The site in this study posed a familiar chemical problem: how to cover a stretch of aliphatic and aromatic side chains while accommodating the charged and polar groups around it. Burying nonpolar surface is favorable, but burying a charge without a partner is costly. The target was programmed cell death protein 6, and the binder was a helical miniprotein of 83 residues. All structures and changes in binding described here were computed from modelled interfaces, and none was measured.

Target sequence: MAAYSYRPGPGAGPGPAAGAALPDQSFLWNVFQRVDKDRSGVISDTELQQALSNGTWTPFNPVTVRSIISMFDRENKAGVNFSEFTGVWKYITDWQNVFRTYDRDNSGMIDKNELKQALSGFGYRLSDQFHDILIRKFDRQGRGQIAFDDFIQGCIVLQRLTDIFRRYDTDQDGWIQVSYEQYLSMVFSIV

Starting binder: QSSFSDRLSPETIASLARFAEDLAREVLRARGGSGPIDEGRLRALSRLFLRQFIAYRRAADEGEEAAERALERQREELRRFFQ

The two are predicted to dock like this:
Amino acid sequence: MAAYSYRPGPGAGPGPAAGAALPDQSFLWNVFQRVDKDRSGVISDTELQQALSNGTWTPFNPVTVRSIISMFDRENKAGVNFSEFTGVWKYITDWQNVFRTYDRDNSGMIDKNELKQALSGFGYRLSDQFHDILIRKFDRQGRGQIAFDDFIQGCIVLQRLTDIFRRYDTDQDGWIQVSYEQYLSMVFSIV
Amino acid sequence: QSSFSDRLSPETIASLARFAEDLAREVLRARGGSGPIDEGRLRALSRLFLRQFIAYRRAADEGEEAAERALERQREELRRFFQ
């Protein structure tokens, strides 16, 4: 998919600007067929992982792959059919466009400042210290930077934790509410 | 306005318990593993989160320094849970 037949153009990612144009259905169908190696009509997590590249000569983060599949798999079949795959393709393309905006040397990595700019573009207003926590958590290579697949995973977890927090923040009890950033800081220490 | 634990309604306690459980599920899911979530671990983690949220609020009422110390202890407790 992204590593073989998909070349997102330069442009806006999710958030601050319009994303790349979605290719027509026949293009997406051809990509789907090449990824669906057993021709079952359903792309598994293994097939999707093999089609993706993080640009670092390491396997694409398998937790990220499962997260993406679970996001689009409406039938709890541990995979995506063609209709669901079009959503997966656009999701990964939009993230790749965002990541490429900040990965200006095409190293496959972004640093703390680039991470902060990306999250700000998504509407997060988080402290400088919290971005250090994210880098430390997701920097698998120890270089103060995170790769494309780990960036996506961090964003997925952040969004899910934020959605959980917002669901319960509306009680307006106030008495046992933790602050948003302290909640995130606590949970990211163990995920 | 005063913040005491005796002001918690049954509805508020139930909401916090649901919050703690939703969070525990997400944490266990995010930490991976190929099998279903172990219900014993889910219950234990849910109870730990609920106690931590209550304890943090009490520490925060005492002041910023107490809140920071409570958060540090809570992070260490969580690390031990997963060791």
């Amino acid at each position: 998919m992204a590593a073989y037949s998909y070349r997102p153009g330069p442009g806006a990612g999710p958030g601050p600007a319009a994303g790349a144009a979605l290719p027509d259905q026949s293009f997406l169908w051809n990509v789907f067929q090449r990824v669906d190696k057993d021709r079952s009509g359903v792309i598994s997590d293994t097939e999707l992982q093999q089609a993706l590249s993080n640009g670092t000569w390491t396997p694409f983060n398998p937790v990220t792959v499962r997260s993406i599949i679970s996001m689009f798999d409406r039938e709890n079949k541990a995979g995506v059919n063609f209709s669901e795959f079009t959503g997966v393709w656009k999701y990964i393309t939009d993230w790749q466009n965002v990541f490429r905006t900040y990965d200006r040397d095409n190293s496959g990595m972004i640093d703390k400042n680039e991470l902060k700019q990306a999250l700000s573009g998504f509407g997060y207003r988080l402290s400088d210290q919290f971005h250090d926590i994210l880098i430390r958590k997701f920097d698998r290579q120890g270089r103060g930077q995170i790769a494309f697949d780990d960036f996506i995973q961090g964003c997925i977890v952040l969004q899910r934790l934020t959605d959980i927090f917002r669901r319960y923040d509306t009680d307006q009890d106030g008495w046992i509410q933790v602050s948003y950033e302290q909640y995130l800081s606590m949970v990211f220490s163990i995920v | 306005q005063s913040s005491f634990s005796d002001r918690l309604s049954p509805e508020t306690i139930a909401s916090l318990a649901r919050f703690a459980e939703d969070l525990a599920r997400e944490v266990l899911r995010a930490r991976g593993g190929s099998g279903p979530i172990d219900e014993g671990r889910l219950r234990a983690l849910s109870r730990l989160f609920l106690r931590q949220f209550i304890a943090y609020r009490r520490a925060a009422d005492e002041g910023e320094e107490a809140a920071e110390r409570a958060l540090e202890r809570q992070r260490e407790e969580l690390r031990r849970f997963f060791q």

In the starting model, the binder's second helix laid Phe19, Leu23 and Val27 along a hydrophobic strip formed by the target's Ile164, Tyr168, Tyr183, Val187, Ile190 and Val191. The third helix met the target loop around Trp175, and the fourth reached Met186 and Ile190. Each design was made from the best design so far and compared with it. All substitutions were in the binder.

## Design 1: p.Phe4Leu

The p.Phe4Leu form was predicted to perform on a par with the starting binder. Position 4, in the first helix, held no lasting contact with the target as either an aromatic or an aliphatic residue, which probably explained the indifference. A few contacts shifted along the target's Ile176 and Gln177, and the substitution was not kept.

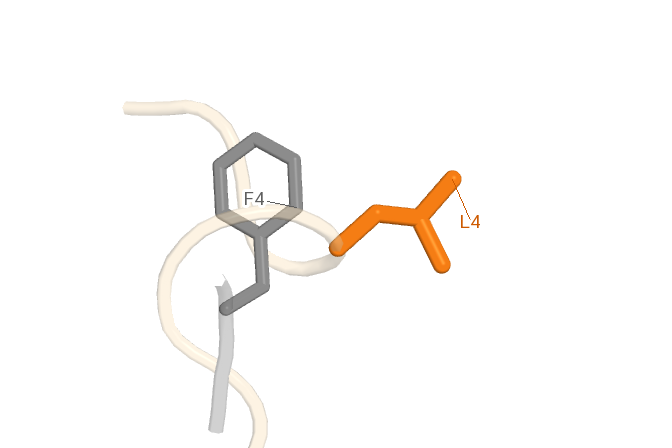
In the close-ups, old side chains are gray, new ones orange and target residues blue; here p.Phe4Leu is shown with the old binder laid onto the new pose and no target residue near enough to draw. These views use one predicted model apiece and draw its polar contacts as dashes; a bond that most other predictions lack is treated as absent in the text.

## Design 2: p.Val27Trp

The p.Val27Trp substitution was likely to be highly detrimental to binding. Val27, in the second helix, had nestled against the target's Ile190 and Val191, whereas the tryptophan variant could not be placed on the target with confidence. Both residues are hydrophobic, so the likely difficulty was fitting a large, rigid indole into space suited to valine. Valine stayed.

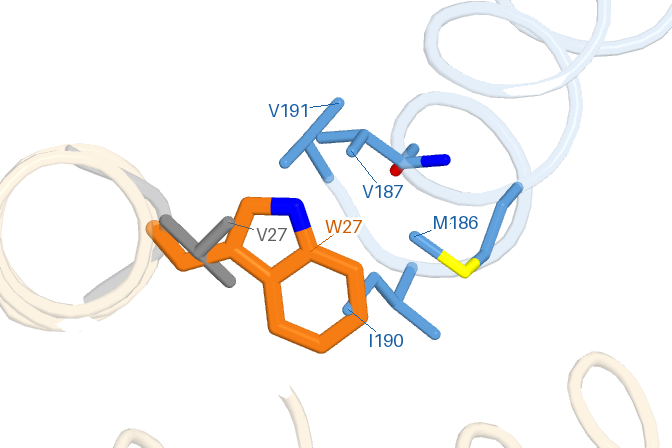
The p.Val27Trp variant is laid onto the earlier pose, beside target Met186, Val187, Ile190 and Val191.

## Design 3: p.Ile13Val

The p.Ile13Val substitution was expected to leave binding essentially as it was. Although position 13 belonged to the second helix, neither side chain engaged the target steadily, so removing a methyl group presumably cost little. The starting binder remained the best design so far.

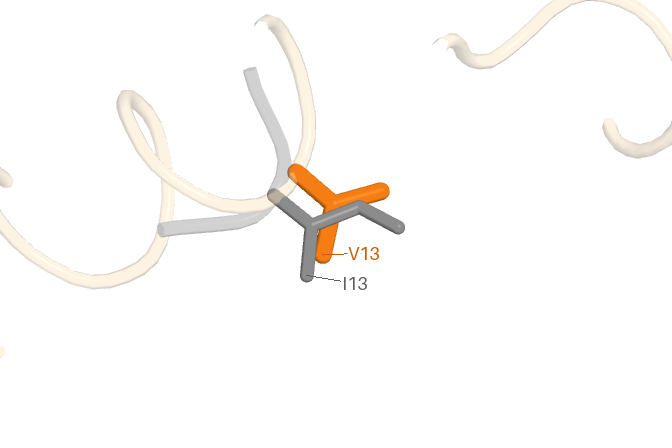
The p.Ile13Val substitution is shown with no target residue close enough to draw.

## Design 4: p.Asp22Phe

For p.Asp22Phe, the predicted binding outlook was negative. Asp22, in the second helix, had formed a salt bridge with the target's Arg167 and had both touched and hydrogen-bonded to Tyr168. With phenylalanine there, no reliable pose emerged. A phenyl ring offers neither a charge nor a comparable hydrogen-bond acceptor, suggesting that this edge of the site needed a polar partner. Aspartate was retained.

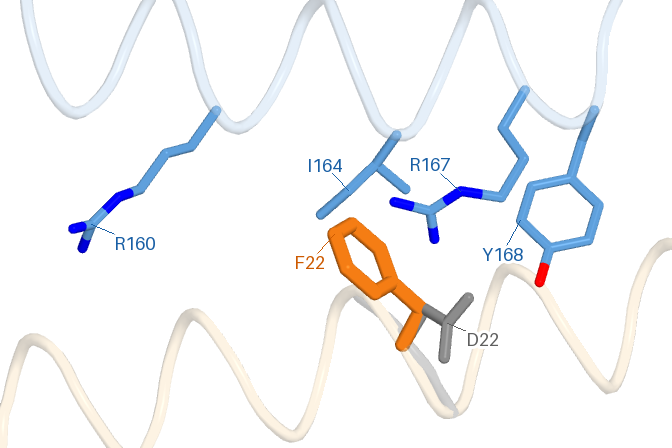
The p.Asp22Phe variant is laid onto the earlier pose, near target Arg160, Ile164, Arg167 and Tyr168.

## Design 5: p.Val27Arg, p.Arg57Phe and p.Phe82Leu

The form carrying p.Val27Arg, p.Arg57Phe and p.Phe82Leu was predicted to perform far worse than the best design so far, and was dropped. Val27 and the fourth helix's Phe82 had both rested on the target's Ile190. Arg57, in the third helix, had lain against target Trp175 and Ile176 and hydrogen-bonded to the Gly174 backbone. The variant's placement was uncertain. A charge on the hydrophobic strip, a lost hydrogen bond and a smaller side chain at 82 were all plausible costs, but could not be separated.

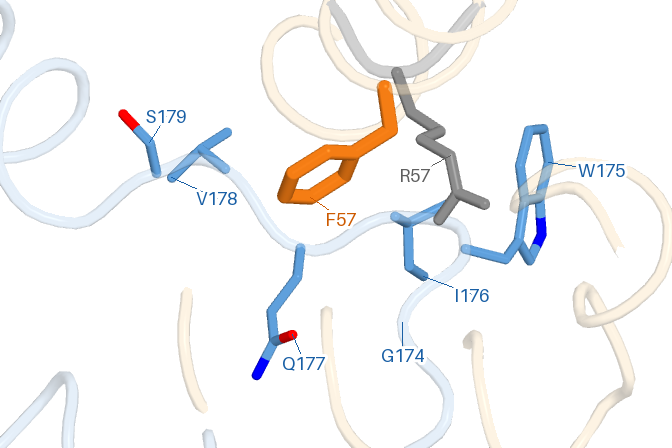
The p.Arg57Phe substitution is shown on the earlier pose, beside the target stretch from Gly174 to Ser179.

## Design 6: p.Val27Lys

The p.Val27Lys substitution was likely to harm binding severely, and was not kept. The valine's fit against target Ile190 and Val191 gave way to a complex that could not be modelled confidently. Lysine would have brought a long, charged side chain into nonpolar surroundings. Together with the tryptophan and arginine variants, this suggested that position 27 needed to be both compact and hydrophobic.

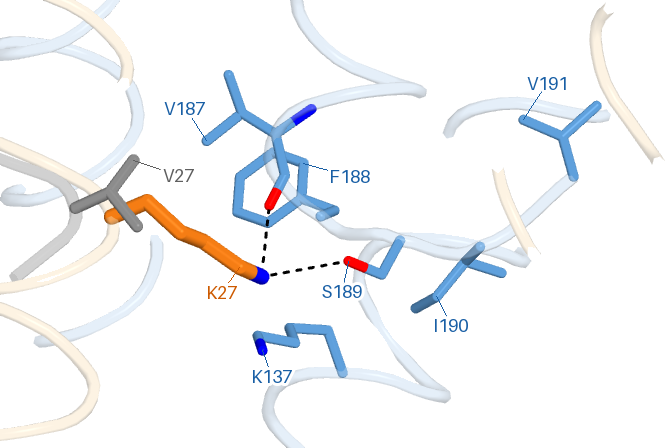
The p.Val27Lys substitution is shown with target Lys137 and the stretch from Val187 to Val191.

## Design 7: p.Phe4Tyr

The p.Phe4Tyr substitution was expected to make little difference to binding. Like phenylalanine and leucine before it, tyrosine found no steady partner on the target, so its added hydroxyl apparently had nothing to contribute. Phe4 stayed.

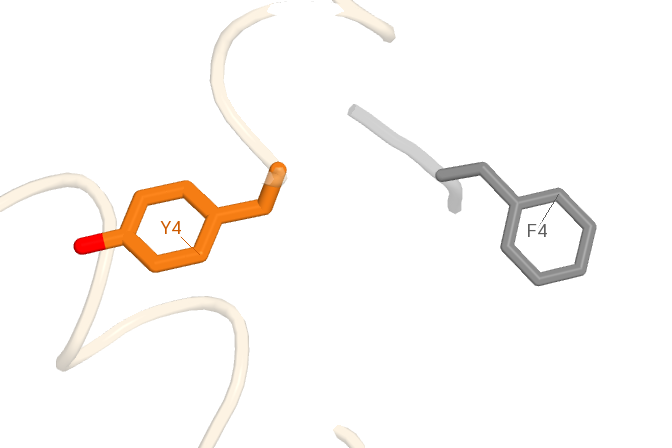
The p.Phe4Tyr substitution is shown with the old binder laid onto the new pose and no target residue within drawing range.

## Design 8: p.Ile54Tyr

The computed outlook for p.Ile54Tyr was unfavorable. Ile54, in the third helix, had only grazed the target's Ile176, yet the tyrosine variant had no dependable pose. So slight a contact did not explain the loss, though the larger ring may have crowded the target loop or the binder's own helices. Isoleucine was retained.

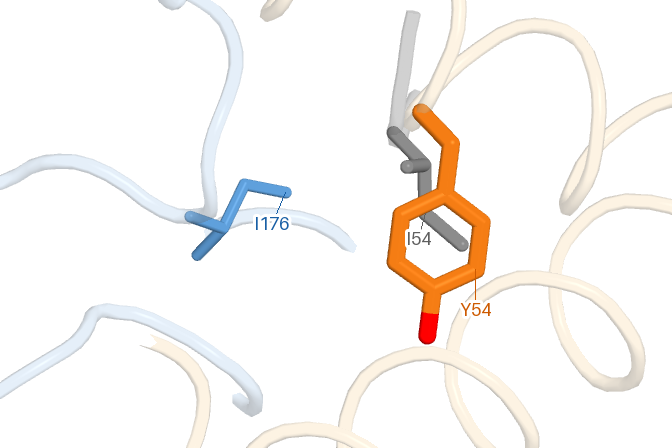
The p.Ile54Tyr substitution is shown beside target Ile176.

## Design 9: p.Gln74Glu

The p.Gln74Glu form was predicted to perform better against the target, and became the best design so far. Gln74, in the fourth helix, had brushed the target's Met186, while the negatively charged Glu74 made no lasting contact. The pose shifted: binder Phe19 reached target Ile176, and binder Arg31 hydrogen-bonded to the Val191 backbone. Meanwhile, binder Val27 lost touch with Ile190, Ala30 with Val191 and Leu16 largely with Ile176. Glutamate's own contacts did not explain the gain, which may have come indirectly from this repositioning.

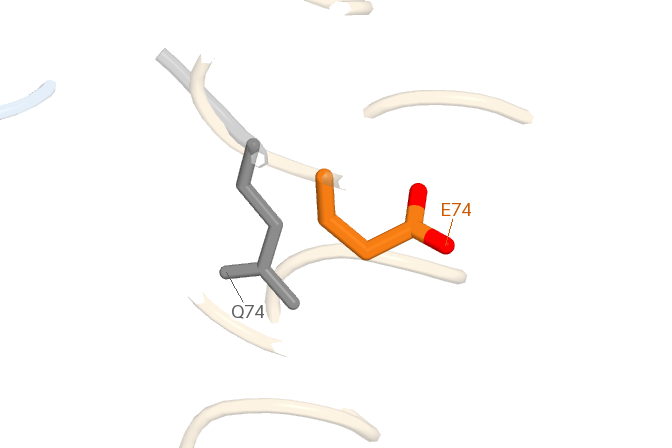
The p.Gln74Glu substitution is shown with the old binder laid onto the new pose and no target residue near enough to appear.

## Design 10: p.Phe19Lys, p.Asp22Thr and p.Glu26Val

Together, p.Phe19Lys, p.Asp22Thr and p.Glu26Val were likely to be very damaging to binding. All lay along the second helix. Phe19 had sat among the target's Ile164, Phe165, Tyr168, Ile176 and Tyr183, while Asp22 and Glu26 had formed salt bridges with target Arg167 and Arg160, respectively. The variant yielded no trustworthy pose and was dropped. It put a charge where an aromatic ring had been enclosed and removed the arginines' acidic partners, and any of these changes could have contributed.

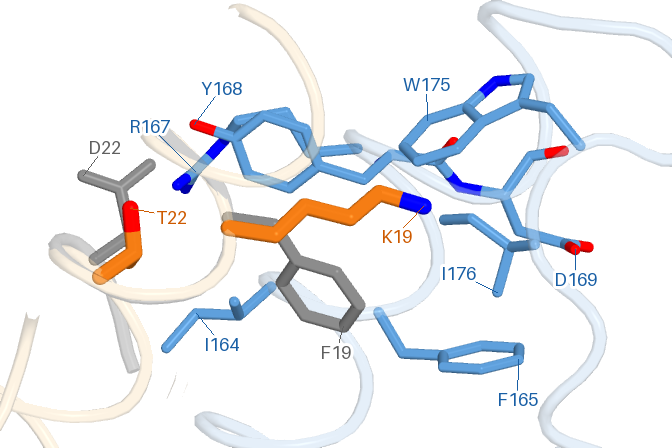
The p.Phe19Lys and p.Asp22Thr substitutions are laid onto the earlier pose, near target Ile164, Phe165, Arg167, Tyr168, Trp175 and Ile176.

## Design 11: p.Arg31Gln, p.Tyr56Ile and p.Arg57Leu

The combination of p.Arg31Gln, p.Tyr56Ile and p.Arg57Leu was expected to weaken binding greatly. Arg31, in the second helix, had lain against the target's Val191 and hydrogen-bonded to its backbone, though close to the like charge of target Lys137. In the third helix, Tyr56 and Arg57 had covered target Val178 and Gln177. The variant could not be positioned reliably and was discarded. Shortening all these side chains may have cost more contact than any relief of repulsion could repay.

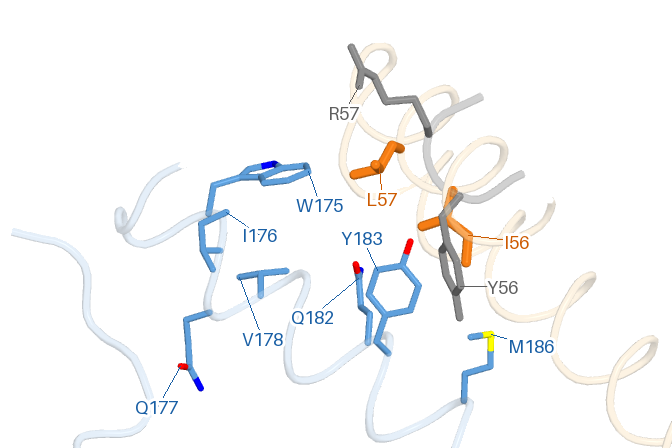
The p.Arg57Leu and p.Tyr56Ile substitutions are shown with target Trp175 to Val178, Gln182, Tyr183 and Met186.

## Design 12: p.Leu16Ala, p.Asp38Ser and p.Leu50His

For p.Leu16Ala, p.Asp38Ser and p.Leu50His together, the predicted outlook was neutral. In the second helix, Leu16 had only skimmed the target's Ile176, whereas Ala16 settled against Trp175, as did binder Phe19. A backbone hydrogen bond between binder Arg18 and target Tyr168 disappeared. Position 38, in a loop, and position 50, in the third helix, stayed clear of the target before and after. The set was not kept, although a neutral total could conceal opposing effects.

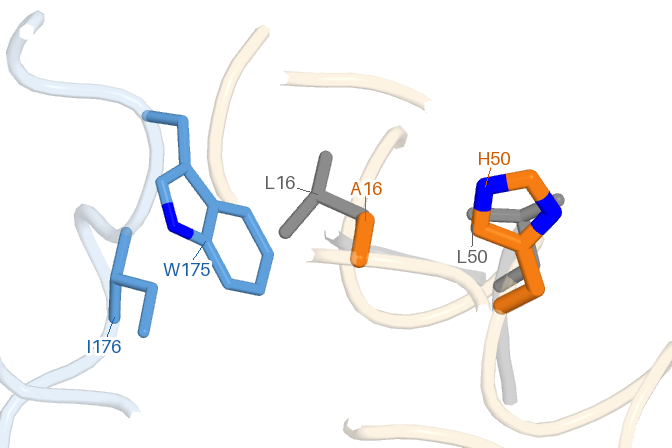
The p.Leu16Ala and p.Leu50His substitutions are shown with target Trp175 and Ile176.

## Design 13: p.Leu16Ala

On its own, p.Leu16Ala was predicted to outperform the best design so far, and was carried forward alongside p.Gln74Glu. Alanine again replaced a marginal contact with target Ile176 by direct packing against Trp175. Binder Thr12 and Ser15 gained hydrogen bonds to target Asp173 and Asp171, respectively, and Val27 regained Ile190. The smaller side chain probably let the helix sit more snugly against the loop. By comparison, the accompanying substitutions in design 12 appeared to have cancelled this benefit.

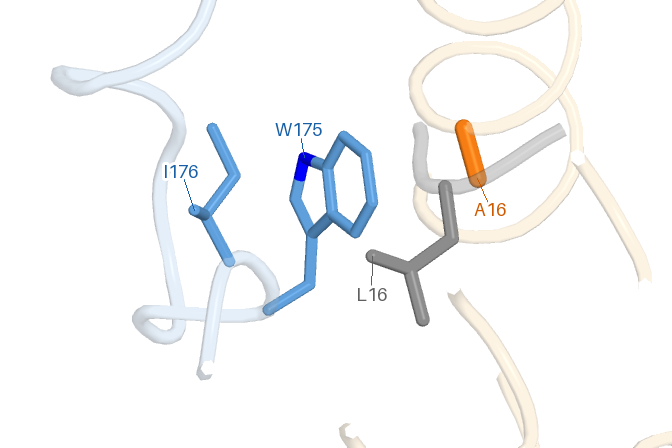
The p.Leu16Ala substitution is shown beside target Trp175 and Ile176.

## Design 14: p.Ala16Met, p.Glu26Met and p.Arg57Leu

Introducing p.Ala16Met, p.Glu26Met and p.Arg57Leu was likely to be strongly detrimental to binding. Met16 still touched the target's Trp175. Met26 kept Ile164 and reached Leu161, but lacked glutamate's salt bridge to Arg160. Leu57 retained Gln177 while giving up Trp175 and the salt bridge that Arg57 had by then formed with Asp173. Binder Thr12, Val27 and Ala30 also lost contacts. Extra hydrophobic surface apparently failed to replace the polar pairings, though no single substitution could be blamed. None was kept.

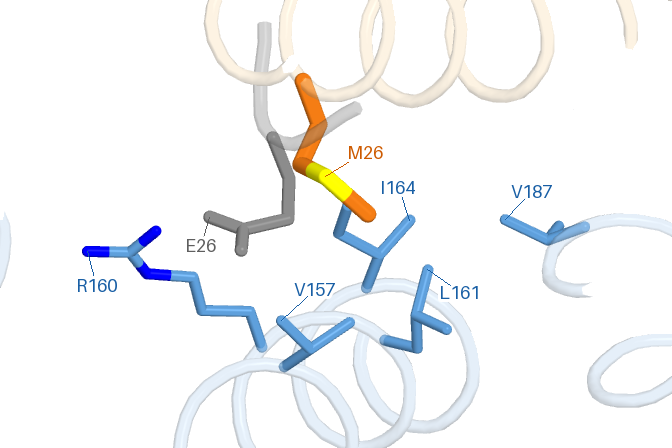
The p.Glu26Met substitution is shown among target Val157, Arg160, Leu161, Ile164 and Val187.

## Design 15: p.Thr12Gln, p.Arg57Gln and p.Leu71His

The set p.Thr12Gln, p.Arg57Gln and p.Leu71His was expected to leave binding about the same, and was not adopted. Thr12, in the second helix, had touched the target's Trp175 and hydrogen-bonded to Asp173; Gln12 bonded to the Asp173 backbone instead. Gln57 gave up the salt bridge to Asp173 but stayed against Gln177 and hydrogen-bonded to the Trp175 backbone. Position 71, in the fourth helix, made no steady contact in either form. Glutamine's amide may have suited this loop by offering alternative hydrogen bonds.

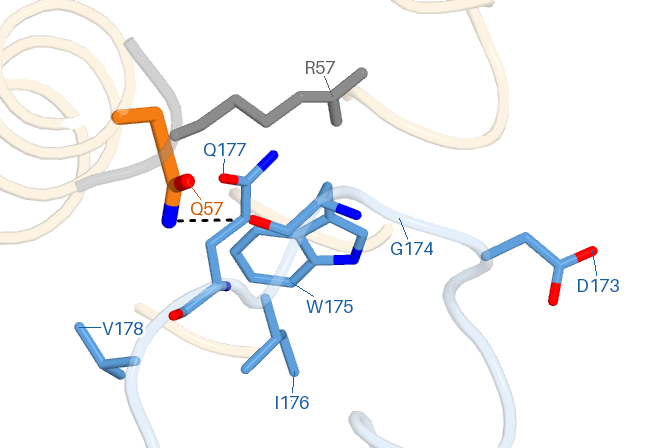
The p.Arg57Gln substitution is shown beside the target stretch from Asp173 to Val178.

## Design 16: p.Ala30Gln

The modelled binding outlook for p.Ala30Gln was neutral. Ala30, late in the second helix, had touched the target's Val191. Glutamine preserved that contact, reached Val157 and hydrogen-bonded to Gln153. The cost of desolvating and ordering a flexible polar side chain may have offset these additions. Alanine stayed.

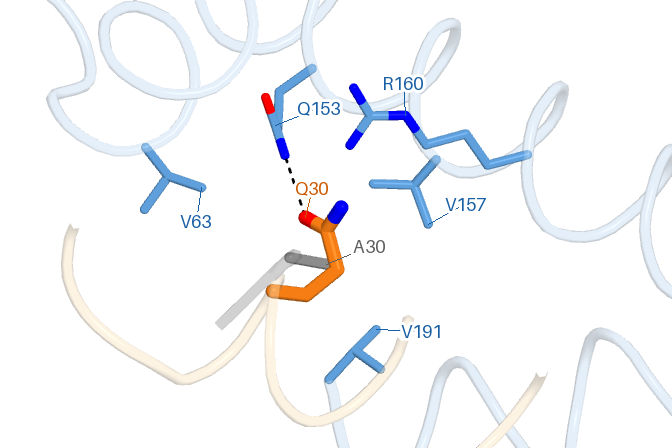
The p.Ala30Gln substitution is shown with target Val63, Gln153, Val157, Arg160 and Val191.

## Design 17: p.Thr12Gln, p.Ile37Leu and p.Arg57Gln

The form with p.Thr12Gln, p.Ile37Leu and p.Arg57Gln was predicted to perform better, and became the best design so far. Gln12 lay against the target's Gln172, replacing threonine's contacts with Asp173 and Trp175. Gln57 lost arginine's salt bridge but stayed against Trp175 and Gln177, adding a hydrogen bond to the latter. Loop position 37 remained off the target.

Elsewhere, binder Ala30 reached target Val157, Arg31 met Ile190 and the Gly33 backbone hydrogen-bonded to Arg66, while binder Ser15, Arg18 and Phe19 each gave up some contact. Both glutamines had also appeared in the neutral design 15, so their context seemed to matter, and the credit belonged to the combination.

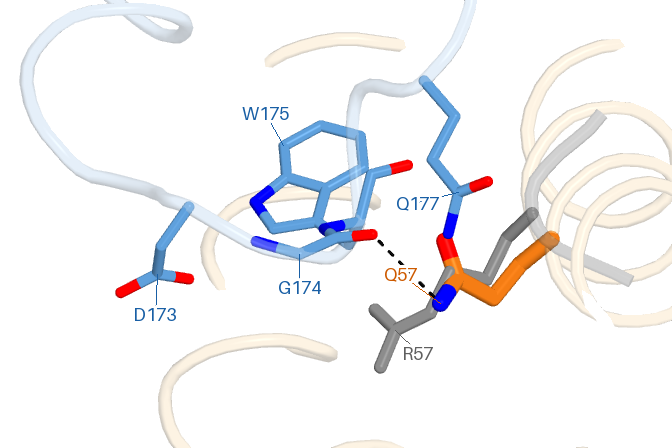
The p.Arg57Gln substitution is shown with target Asp173, Gly174, Trp175 and Gln177.

## Design 18: p.Ala30Gln, p.Ser34Glu and p.Arg73Ala

Combining p.Ala30Gln, p.Ser34Glu and p.Arg73Ala was likely to be detrimental to binding, and the set was dropped. Gln30 kept alanine's contact with target Val157 but lost Val191. Loop residue Ser34 had scarcely reached target Arg66; Glu34 formed a salt bridge with it but also approached the like charge of target Asp45. Position 73, in the fourth helix, remained out of contact. Binder Phe19 lost Trp175, Asp22 lost Ile164 and Val27 lost Ile190. Repulsion and these losses may have outweighed the salt bridge and new packing against target Phe165 and Met186.

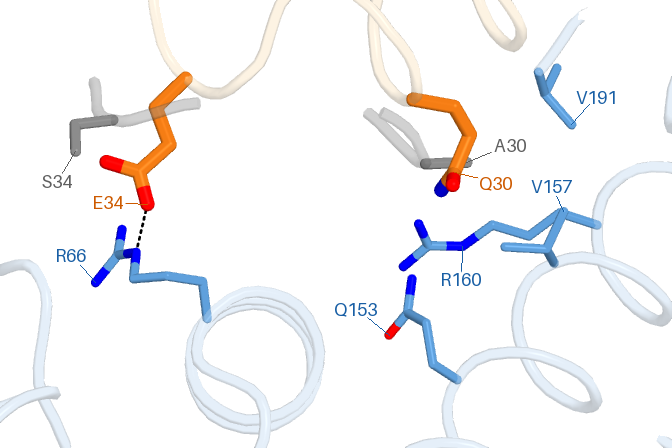
The p.Ala30Gln and p.Ser34Glu substitutions are shown with target Arg66, Gln153, Val157, Arg160 and Val191.

## The final design and what the target favored

Design 17 was the best overall, carrying p.Thr12Gln, p.Leu16Ala, p.Ile37Leu, p.Arg57Gln and p.Gln74Glu. Its interface was modelled with confidence, and it was predicted to bind far better than the starting binder.

Final binder: QSSFSDRLSPEQIASAARFAEDLAREVLRARGGSGPLDEGRLRALSRLFLRQFIAYQRAADEGEEAAERALEREREELRRFFQ

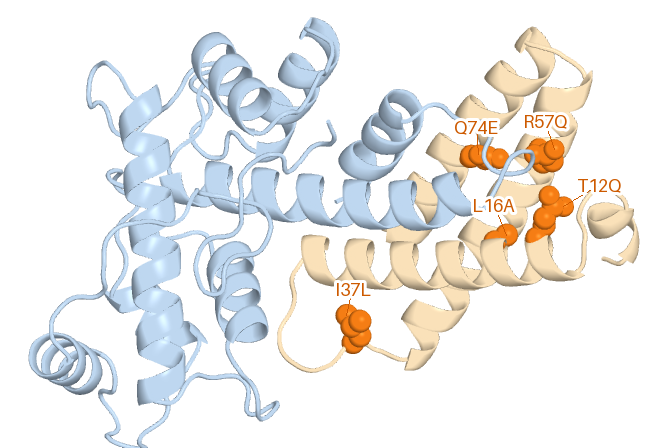
The whole final complex is shown with the target pale blue, the binder pale orange and the side chains that differ from the start as orange spheres.

The predictions favored a second helix that matched the target in both shape and charge. Its hydrophobic face held aromatic Phe19 among the target's Ile164, Tyr168, Trp175 and Tyr183, aliphatic Leu23 against Tyr183 and Val187, and compact Val27 against Ile190 and Val191. Acidic Asp22 and Glu26 paired with target Arg167 and Arg160, and small Ala16 fitted against Trp175. Binder Tyr56 covered target Gln177 and Val178, while Arg31, Leu78 and Phe82 gathered around Ile190. Of these positions, only 16, 22 and 27 were tested singly.

Beside the target's Trp175 loop, the better designs had arginine or glutamine at position 57, both able to pack and hydrogen-bond; nonpolar replacements fared poorly, though always alongside other changes. Glu74 was favored without a steady contact of its own. The predictions argued against bulk or positive charge at 27, tyrosine at 54, and trading the acids at 22 and 26 for nonpolar side chains.